Student: A lone phenylalanine sits among the lysines and arginines of a loop near the start of our target, 50S ribosomal protein L17 from Candidatus Roizmanbacteria. The binder is a 67-residue minibinder.

Target: MRHGVKKIKFRSGRDANKMLMRKLAVNFIRNAKIETTLSKAKVLKSVVEKLVEKAKVENEANKNYLLKNFTDKKIVAMIFKDVGQTLKDKVGGYVRIVKLGARHSDGTAMARLEWVYPVVTVKEKLETKKETKLKEDKSTSHSGKRTK

Starting binder: SDEFLIDLIKEFMQDMIDDREDFMRELEEGGFSEEEREENIEDFMNFMMNKIRKFIKLVEDYIKEQQ

Folding the sequences together gives this model.
């Protein structure tokens, strides 16, 4: 027993499991598919649907919430425009779990998470924007003149 | 994928770096005796080792789930 020693309190702001779940949810929103265990898929469905509810209404509180999860302002803006607008008229049930059965190695129940509605992925949106920007930069760099 | 795990590890490492920076600041600012410094450093090292062990287990479990 240590007597009278002044102690520094350690900040436990993030646990590793929450960090993993957030990264998986981000990955799903980017790629529109994720395969994982059934138990993780159930947690992820809840996490993703909470993110969707925030994305449906663009205000400062929801923007800050999404920034904590995605960290990139451009991605958050795309989530409001693409995910939020696509799903704004829907009430729950944005994501479904497709059971894939037990995996061979250990019999763990596996599942796939997927959108119920046709949501354009953040990855697809970003790749299209990169291609357009590269072509625009080339054209602007060479001509240098305004066209009508 | 490898890019996902690398990104997860980078975020965890940055979190550890932040914890160390906060700890060092509190240690320097707190006016601790030599004995208090040594005990706080030992406690912090144990805290960090436990955090690393939990993270390694989490990554191992995730990798097994992807097989």
């Amino acid at each position: 027993m240590r007597h009278g020693v002044k102690k520094i309190k350690f900040r436990s702001g993030r646990d590793a499991n929450k960090m993993l779940m957030r990264k998986l949810a981000v990955n799903f929103i980017r790629n529109a598919k994720i395969e994982t265990t059934l138990s993780k898929a159930k947690v992820l469905k809840s996490v993703v649907e909470k993110l969707v509810e925030k994305a449906k209404v663009e205000n400062e509180a929801n923007k800050n919430y999404l920034l904590k999860n995605f960290t990139d302002k451009k991605i958050v803006a795309m989530i409001f425009k693409d995910v939020g607008q696509t799903l704004k008229d829907k009430v729950g049930g944005y994501v479904r779990i497709v059971k894939l059965g037990a995996r061979h190695s250990d019999g763990t129940a596996m599942a796939r998470l997927e959108w119920v509605y046709p949501v354009v992925t953040v990855k697809e949106k970003l790749e299209t924007k990169k291609e357009t920007k590269l072509k625009e930069d080339k054209s602007t760099s060479h001509s240098g003149k305004r066209t009508k | 994928s490898d890019e996902f795990l690398i990104d997860l590890i980078k975020e965890f490492m940055q979190d550890m770096i932040d914890d160390r920076e906060d700890f060092m600041r509190e240690l320097e600012e707190g006016g601790f005796s030599e004995e208090e410094r040594e005990e706080n450093i030992e406690d912090f090292m144990n805290f960090m080792m436990n955090k690393i062990r939990k993270f390694i287990k989490l990554v191992e479990d995730y990798i097994k789930e992807q097989q």

How does it fit around that ring?

Tutor: Its two helices flank the loop, cradling the target's Phe10 and Ile8, and continue along the target helix carrying Met19, Leu20 and Lys23. All structures and outcomes here are computed predictions, not experimental measurements. Each round mutates the template, meaning the best design so far, and is compared with it.

Student: What does E65Y do, near the end of the binder's second helix?

Tutor: It ranks worse. Binder Glu65 lies against target Thr37 and forms a salt bridge with Lys40, while its backbone hydrogen-bonds to Arg103. With tyrosine, the binder has no reliable placement, plausibly because a neutral ring cannot replace that charge pairing.

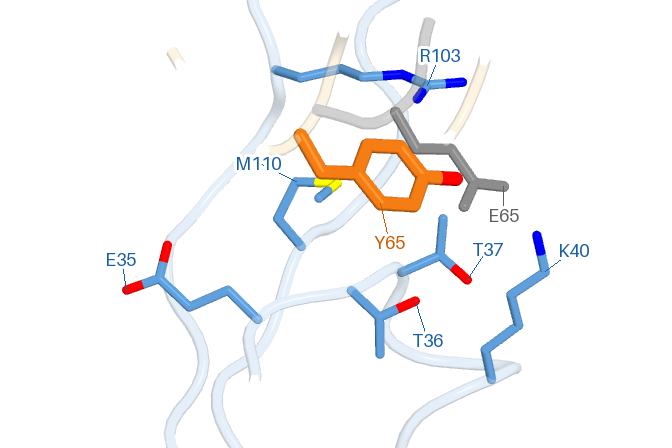
E65Y near target Thr37, Lys40 and Arg103, with the old side chain gray, the new one orange and the target's residues blue. Only one of the repeated predictions is pictured each time, with dashes for its possible hydrogen bonds; the text follows the consensus of the predictions, so the two can differ.

Student: And F47Y, in the same helix?

Tutor: The ranking hardly moves. Either ring rests against target Phe10, and tyrosine adds a hydrogen bond to the backbone of Arg11. Elsewhere, binder Phe12 reaches target Met19, but binder Glu11 loses its salt bridge to target Arg14. Gains and losses may cancel, and the template stays.

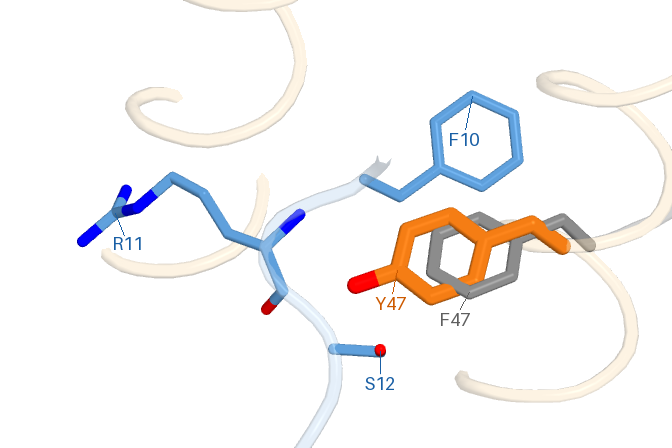
F47Y beside target Phe10, Arg11 and Ser12.

Student: What about F23H, in the first helix?

Tutor: That ranks about the same too, so it isn't kept. Binder Phe23 touches target Ile8 and Phe10, whereas the smaller histidine reaches only Ile8. Perhaps binder Phe44 and Phe47 cover that ring well enough.

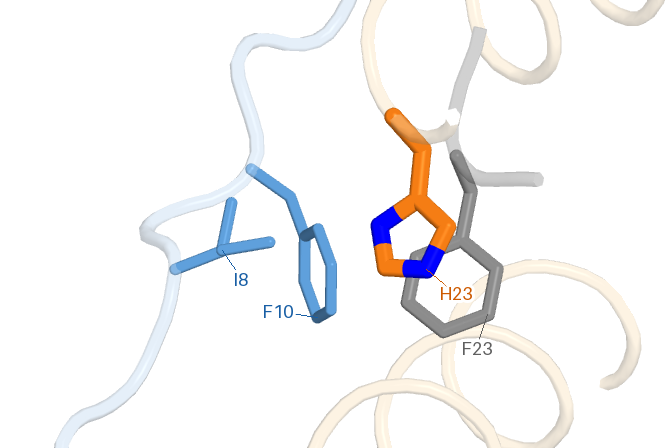
F23H with target Ile8 and Phe10.

Student: Suppose F4H, F47R and Y62L come together.

Tutor: The design ranks far worse. In the template, binder Phe4 and Tyr62 cover target Leu20 and Leu24, and binder Phe47 meets target Phe10. The variant's position is uncertain. Removing large rings from both hydrophobic patches is a likely cause, though no single mutation can be blamed.

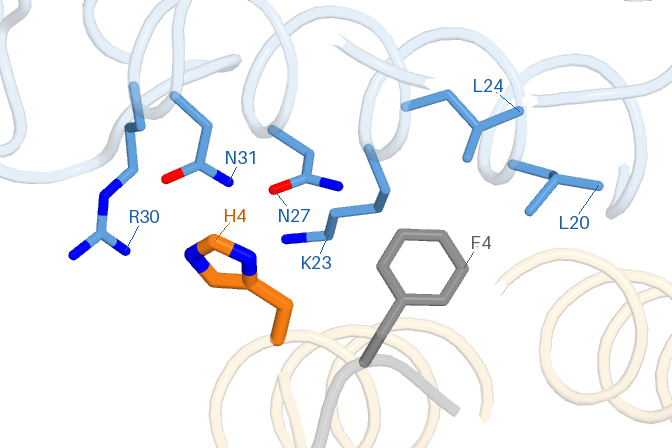
F4H near target Leu20, Lys23 and Leu24.

Student: How do L8M, F23D and E42D fare?

Tutor: Far worse as a group, with no dependable docking. Binder Leu8 normally contacts target Met19 and Leu20, and binder Glu42 pairs with target Arg2. Aspartate at binder position 23 would put a charge beside nonpolar target Ile8 and Phe10, which could cost more than histidine does, but its effect isn't isolated.

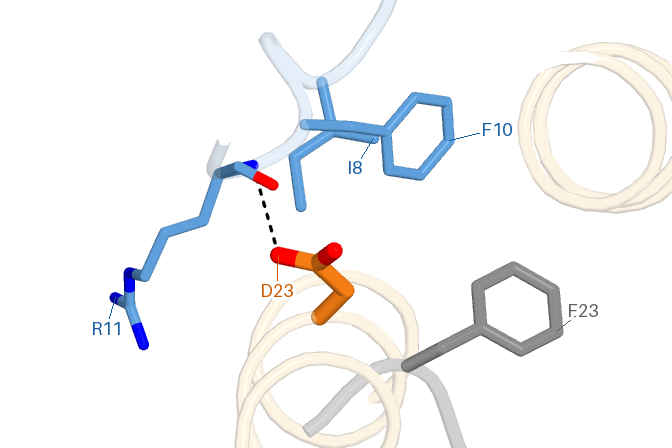
F23D with target Ile8, Phe10 and Arg11.

Student: Then L8A, E39D and L58F?

Tutor: They rank worse, and how the variant sits is unresolved. Alanine shrinks binder Leu8, while aspartate shortens the binder's reach toward target Val5. Phenylalanine adds bulk where binder Leu58 fits against target Ala16, Asn17 and Leu20. Either gaps or crowding could be responsible.

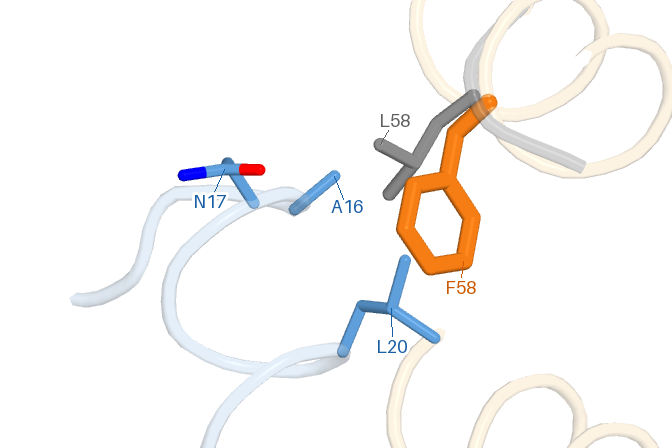
L58F laid onto the earlier design's pose, beside target Ala16, Asn17 and Leu20.

Student: What happens with E11L, E36R and F47Y?

Tutor: This combination ranks far worse and finds no clear placement. Binder Glu11 forms salt bridges with target Arg14, Arg22 and Lys23, which leucine cannot do. Binder Glu36 hydrogen-bonds to the backbone of target Lys6, and arginine brings positive charge to an already basic loop. Since F47Y alone is neutral, suspicion falls on the lost glutamates.

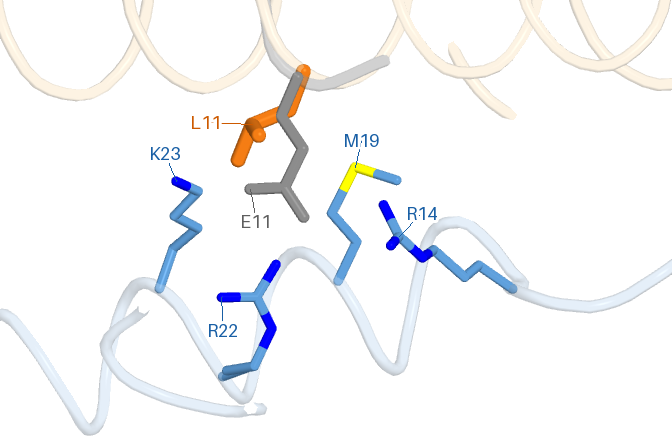
E11L laid onto the earlier design's pose, among target Arg14, Met19, Arg22 and Lys23.

Student: And L58E by itself?

Tutor: It ranks worse, with the arrangement left in doubt. The target is rich in positive charge, but binder Leu58 faces uncharged Ala16, Asn17 and Leu20. A carboxylate there would probably give up water without gaining a close partner.

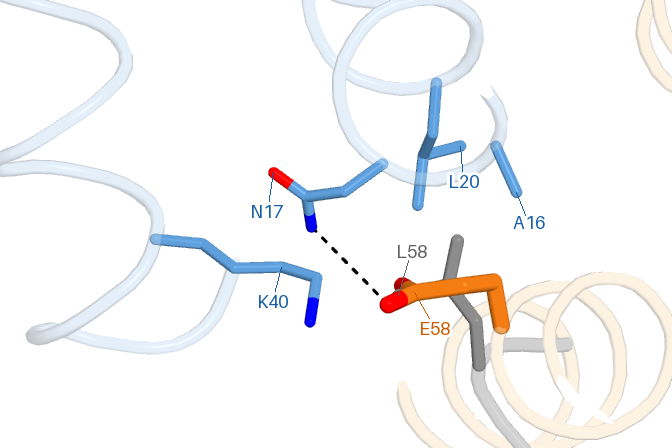
L58E near target Ala16, Asn17, Leu20 and Lys40.

Student: What does D19L do, midway along the first helix?

Tutor: It ranks far better and becomes the template. Binder Asp19 only grazes target Arg11, whereas leucine settles against Arg11 and Gly13. Binder Asp15 and Asp18 also gain salt bridges to target Arg14, and binder Phe47 reaches target Ser12. Arginine has a hydrocarbon stem and glycine leaves backbone exposed, so a nonpolar neighbor may help seat the whole loop.

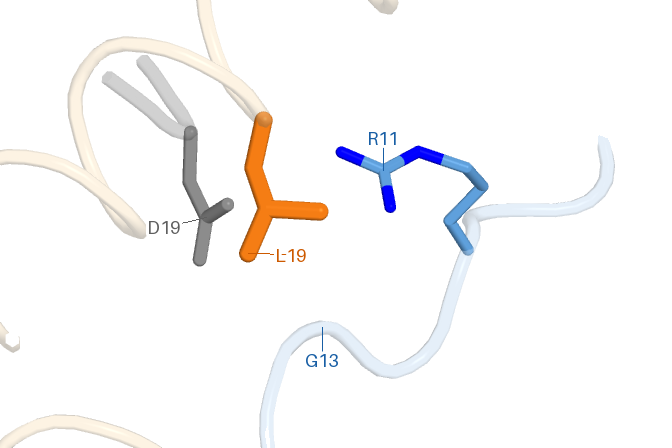
D19L against target Arg11 and Gly13.

Student: On that template, what about L8Q, D15W and E65D?

Tutor: The result ranks far worse, without a trustworthy complex. Glutamine makes binder position 8 polar beside target Met19 and Leu20. Tryptophan removes binder Asp15's pairing with target Arg14, and aspartate at binder position 65 may fall short of target Lys40. Their shares can't be separated.

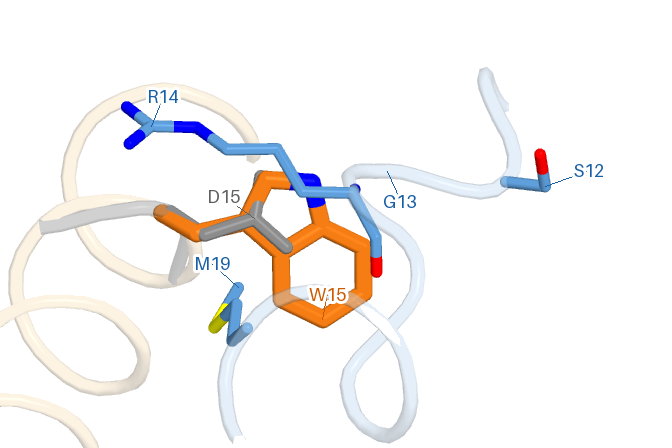
D15W laid onto the earlier design's pose, near target Gly13, Arg14 and Met19.

Student: And Q14K, N40A and L58F?

Tutor: These also rank far worse, leaving the docking unsettled. Binder Asn40 hydrogen-bonds to the backbone of target Lys6 and Ile8, and alanine has no amide to do that with. Lysine adds positive charge where binder Gln14 skims target Arg14, and phenylalanine may crowd target Leu20. Any of them could contribute.

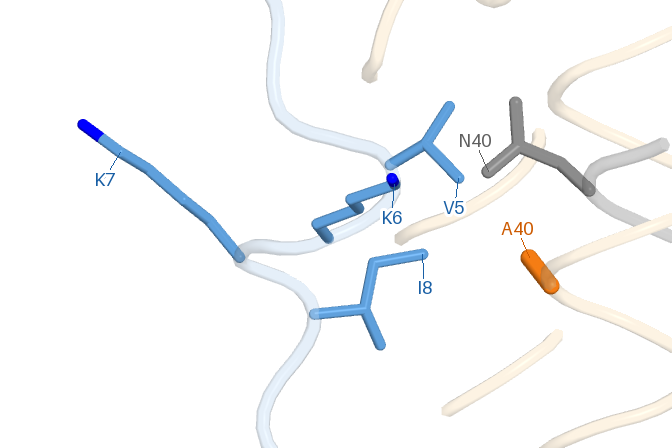
N40A beside target Val5, Lys6, Lys7 and Ile8.

Student: How does Y62K do alone?

Tutor: Far worse. Binder Tyr62 spreads its ring over target Leu20 and Leu24, and with lysine no convincing fit emerges. A flexible, charged chain is presumably poor cover for those leucines, especially with target Lys40 nearby.

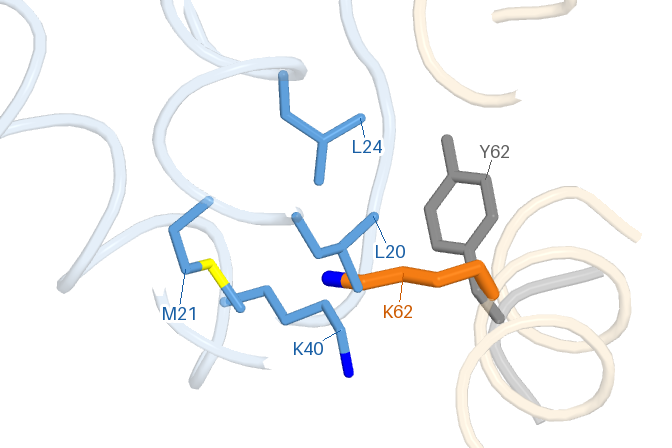
Y62K laid onto the earlier design's pose, near target Leu20, Leu24 and Lys40.

Student: F4Y adds only a hydroxyl. What follows?

Tutor: A design that ranks far worse and cannot be placed with confidence. Binder Phe4 nestles against target Leu20, Lys23 and Leu24. The hydroxyl may be awkward to accommodate in this template, but the contacts don't explain so large a drop.

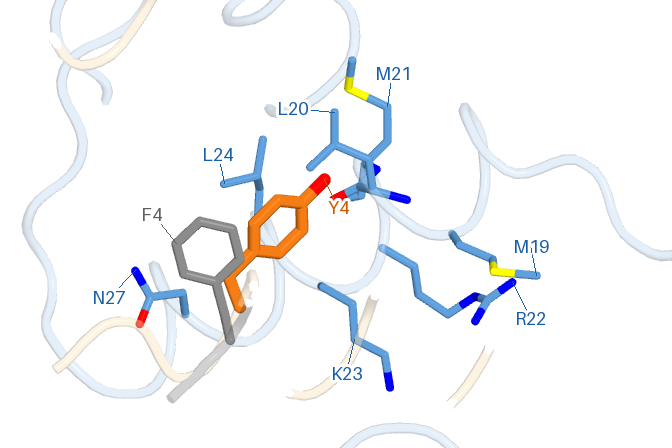
F4Y laid onto the earlier design's pose, near target Leu20, Lys23, Leu24 and Asn27.

Student: What about reversing a charge with E26K?

Tutor: The ranking is essentially unchanged. Lysine keeps glutamate's contact with target Ile8 and adds a hydrogen bond to the backbone of Lys9. Binder Asp7 gains a salt bridge to target Lys23, but binder Asp15 and Asp18 lose theirs to target Arg14, as does binder Asp22 to target Arg11. It looks like an even trade, and isn't adopted.

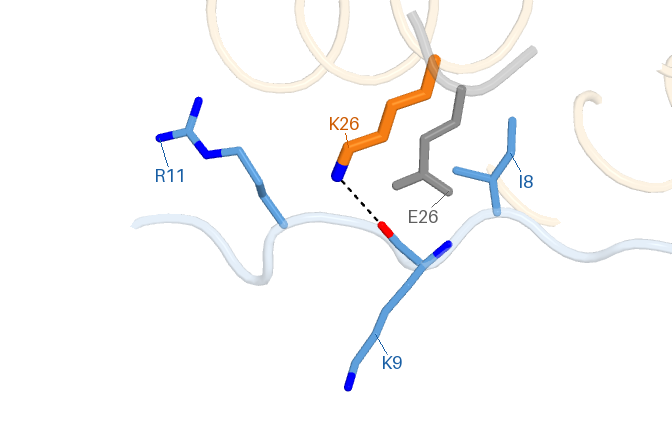
E26K with target Ile8, Lys9 and Arg11.

Student: And Y62R?

Tutor: It ranks far worse, again with no credible placement. Arginine has a flat tip, but like lysine it is positive. Both results suggest that target Leu20 and Leu24 favor the uncharged ring of binder Tyr62.

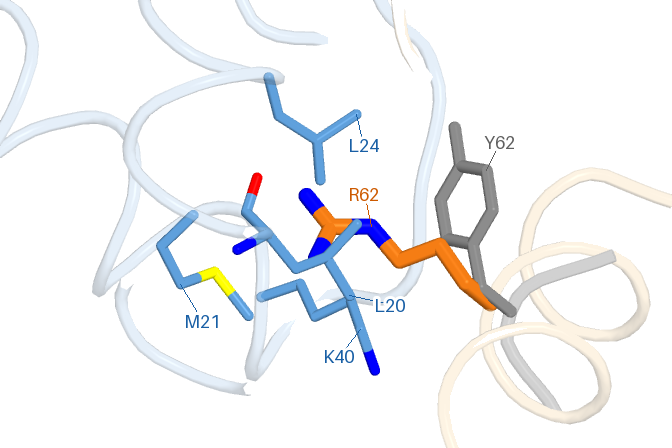
Y62R laid onto the earlier design's pose, near target Leu20, Leu24 and Lys40.

Student: What comes of D15Y?

Tutor: That one ranks far worse. Binder Asp15 tucks against target Gly13, Arg14 and Met19, engaging both the backbone and the charge of Arg14. The variant's geometry is unclear, but a large neutral ring probably suits this spot poorly, which also fits the round containing D15W.

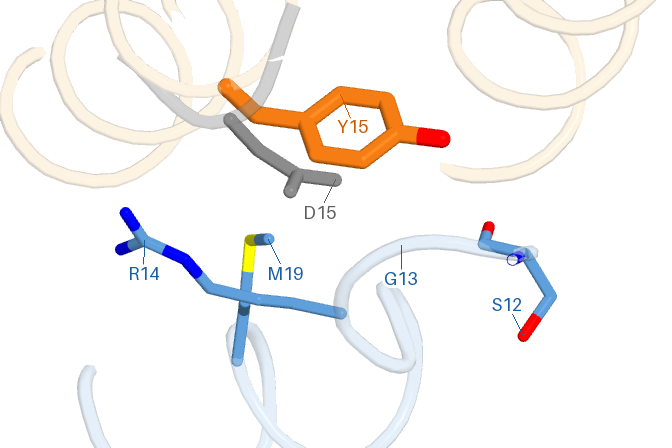
D15Y laid onto the earlier design's pose, near target Gly13, Arg14 and Met19.

Student: Suppose F4Y, E26K and F44H are combined.

Tutor: Together they rank better, and all three enter the template. Binder Tyr4 keeps target Lys23 and Leu24 but trades Leu20 for Asn27. Binder Lys26 again touches target Ile8 and bonds to the Lys9 backbone, and binder His44 meets target Phe10 as phenylalanine did. Elsewhere, binder Leu19 reaches target Ser12, while binder Asp18 loses its salt bridge to target Arg14.

Student: Does F44H deserve the credit?

Tutor: We can't say, since it never appears alone. F4Y alone ranks far worse and E26K alone is neutral, so the lesson is that a mutation's effect can depend on its company.

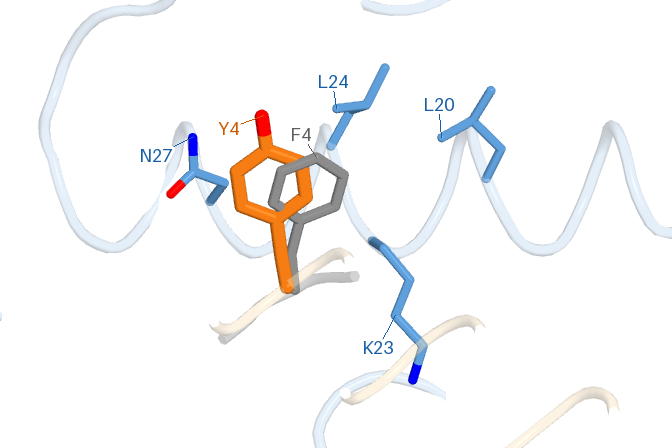
F4Y with target Leu20, Lys23, Leu24 and Asn27.

Student: From there, what does D7G do?

Tutor: The design ranks far worse. Binder Asp7 leans on target Lys23, which glycine scarcely reaches. Binder Glu11 also loses its close packing with that lysine, and binder Tyr62 slips away from target Lys40. Glycine may loosen the helix as well as removing a helpful negative charge.

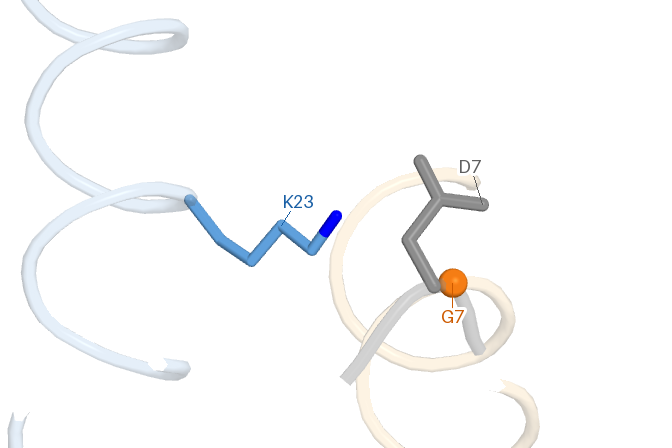
D7G beside target Lys23.

Student: And K26N?

Tutor: Far worse again, with no well-defined complex. Binder Lys26 runs along target Ile8 to the backbone of Lys9. Glutamate and lysine are both tolerated here, so length may matter more than charge. Asparagine is shorter and less inclined to form a helix.

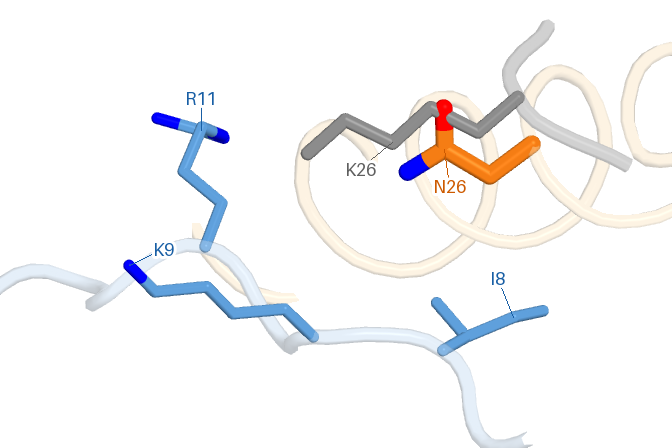
K26N with target Ile8, Lys9 and Arg11.

Student: Which design comes out best overall?

Tutor: The one carrying D19L, F4Y, E26K and F44H. It ranks far better than the start and has a confidently predicted interface, though whether it really binds is unknown.

Final binder: SDEYLIDLIKEFMQDMIDLREDFMRKLEEGGFSEEEREENIEDHMNFMMNKIRKFIKLVEDYIKEQQ

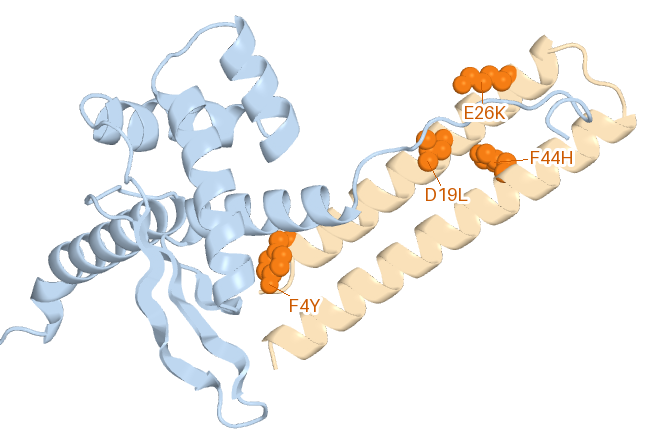
The whole final complex, with the target pale blue, the binder pale orange and the side chains that differ from the start as orange spheres.

Student: So what does this target want from a binder?

Tutor: Along its loop, the predictions favor close packing and bonds to the backbone. Binder Phe23, His44 and Phe47 surround target Phe10, with some latitude in ring type. Leucine at binder position 19, the clearest single gain, covers target Arg11 to Gly13. A long side chain suits binder position 26, and binder Glu36 and Asn40 hold the loop's backbone.

On the target's helix, they favor uncharged cover for the patch of Met19, Leu20 and Leu24, supplied by binder Leu8, Leu58, Tyr62 and a ring at position 4, where tyrosine helps only as part of a combination. Acids belong beside the basic residues: binder Asp7, Glu11 and Asp15 along target Lys23, Arg22 and Arg14, and binder Glu65 at target Lys40. The evidence for binder positions 8, 11, 36 and 40 rests on contacts and combined mutations, so it is less direct.

The predictions disfavor glutamate at binder position 58, positive charge at 62, tyrosine at 15 or 65, glycine at 7 and asparagine at 26. However basic the target is overall, each side chain has to suit the particular surface it faces.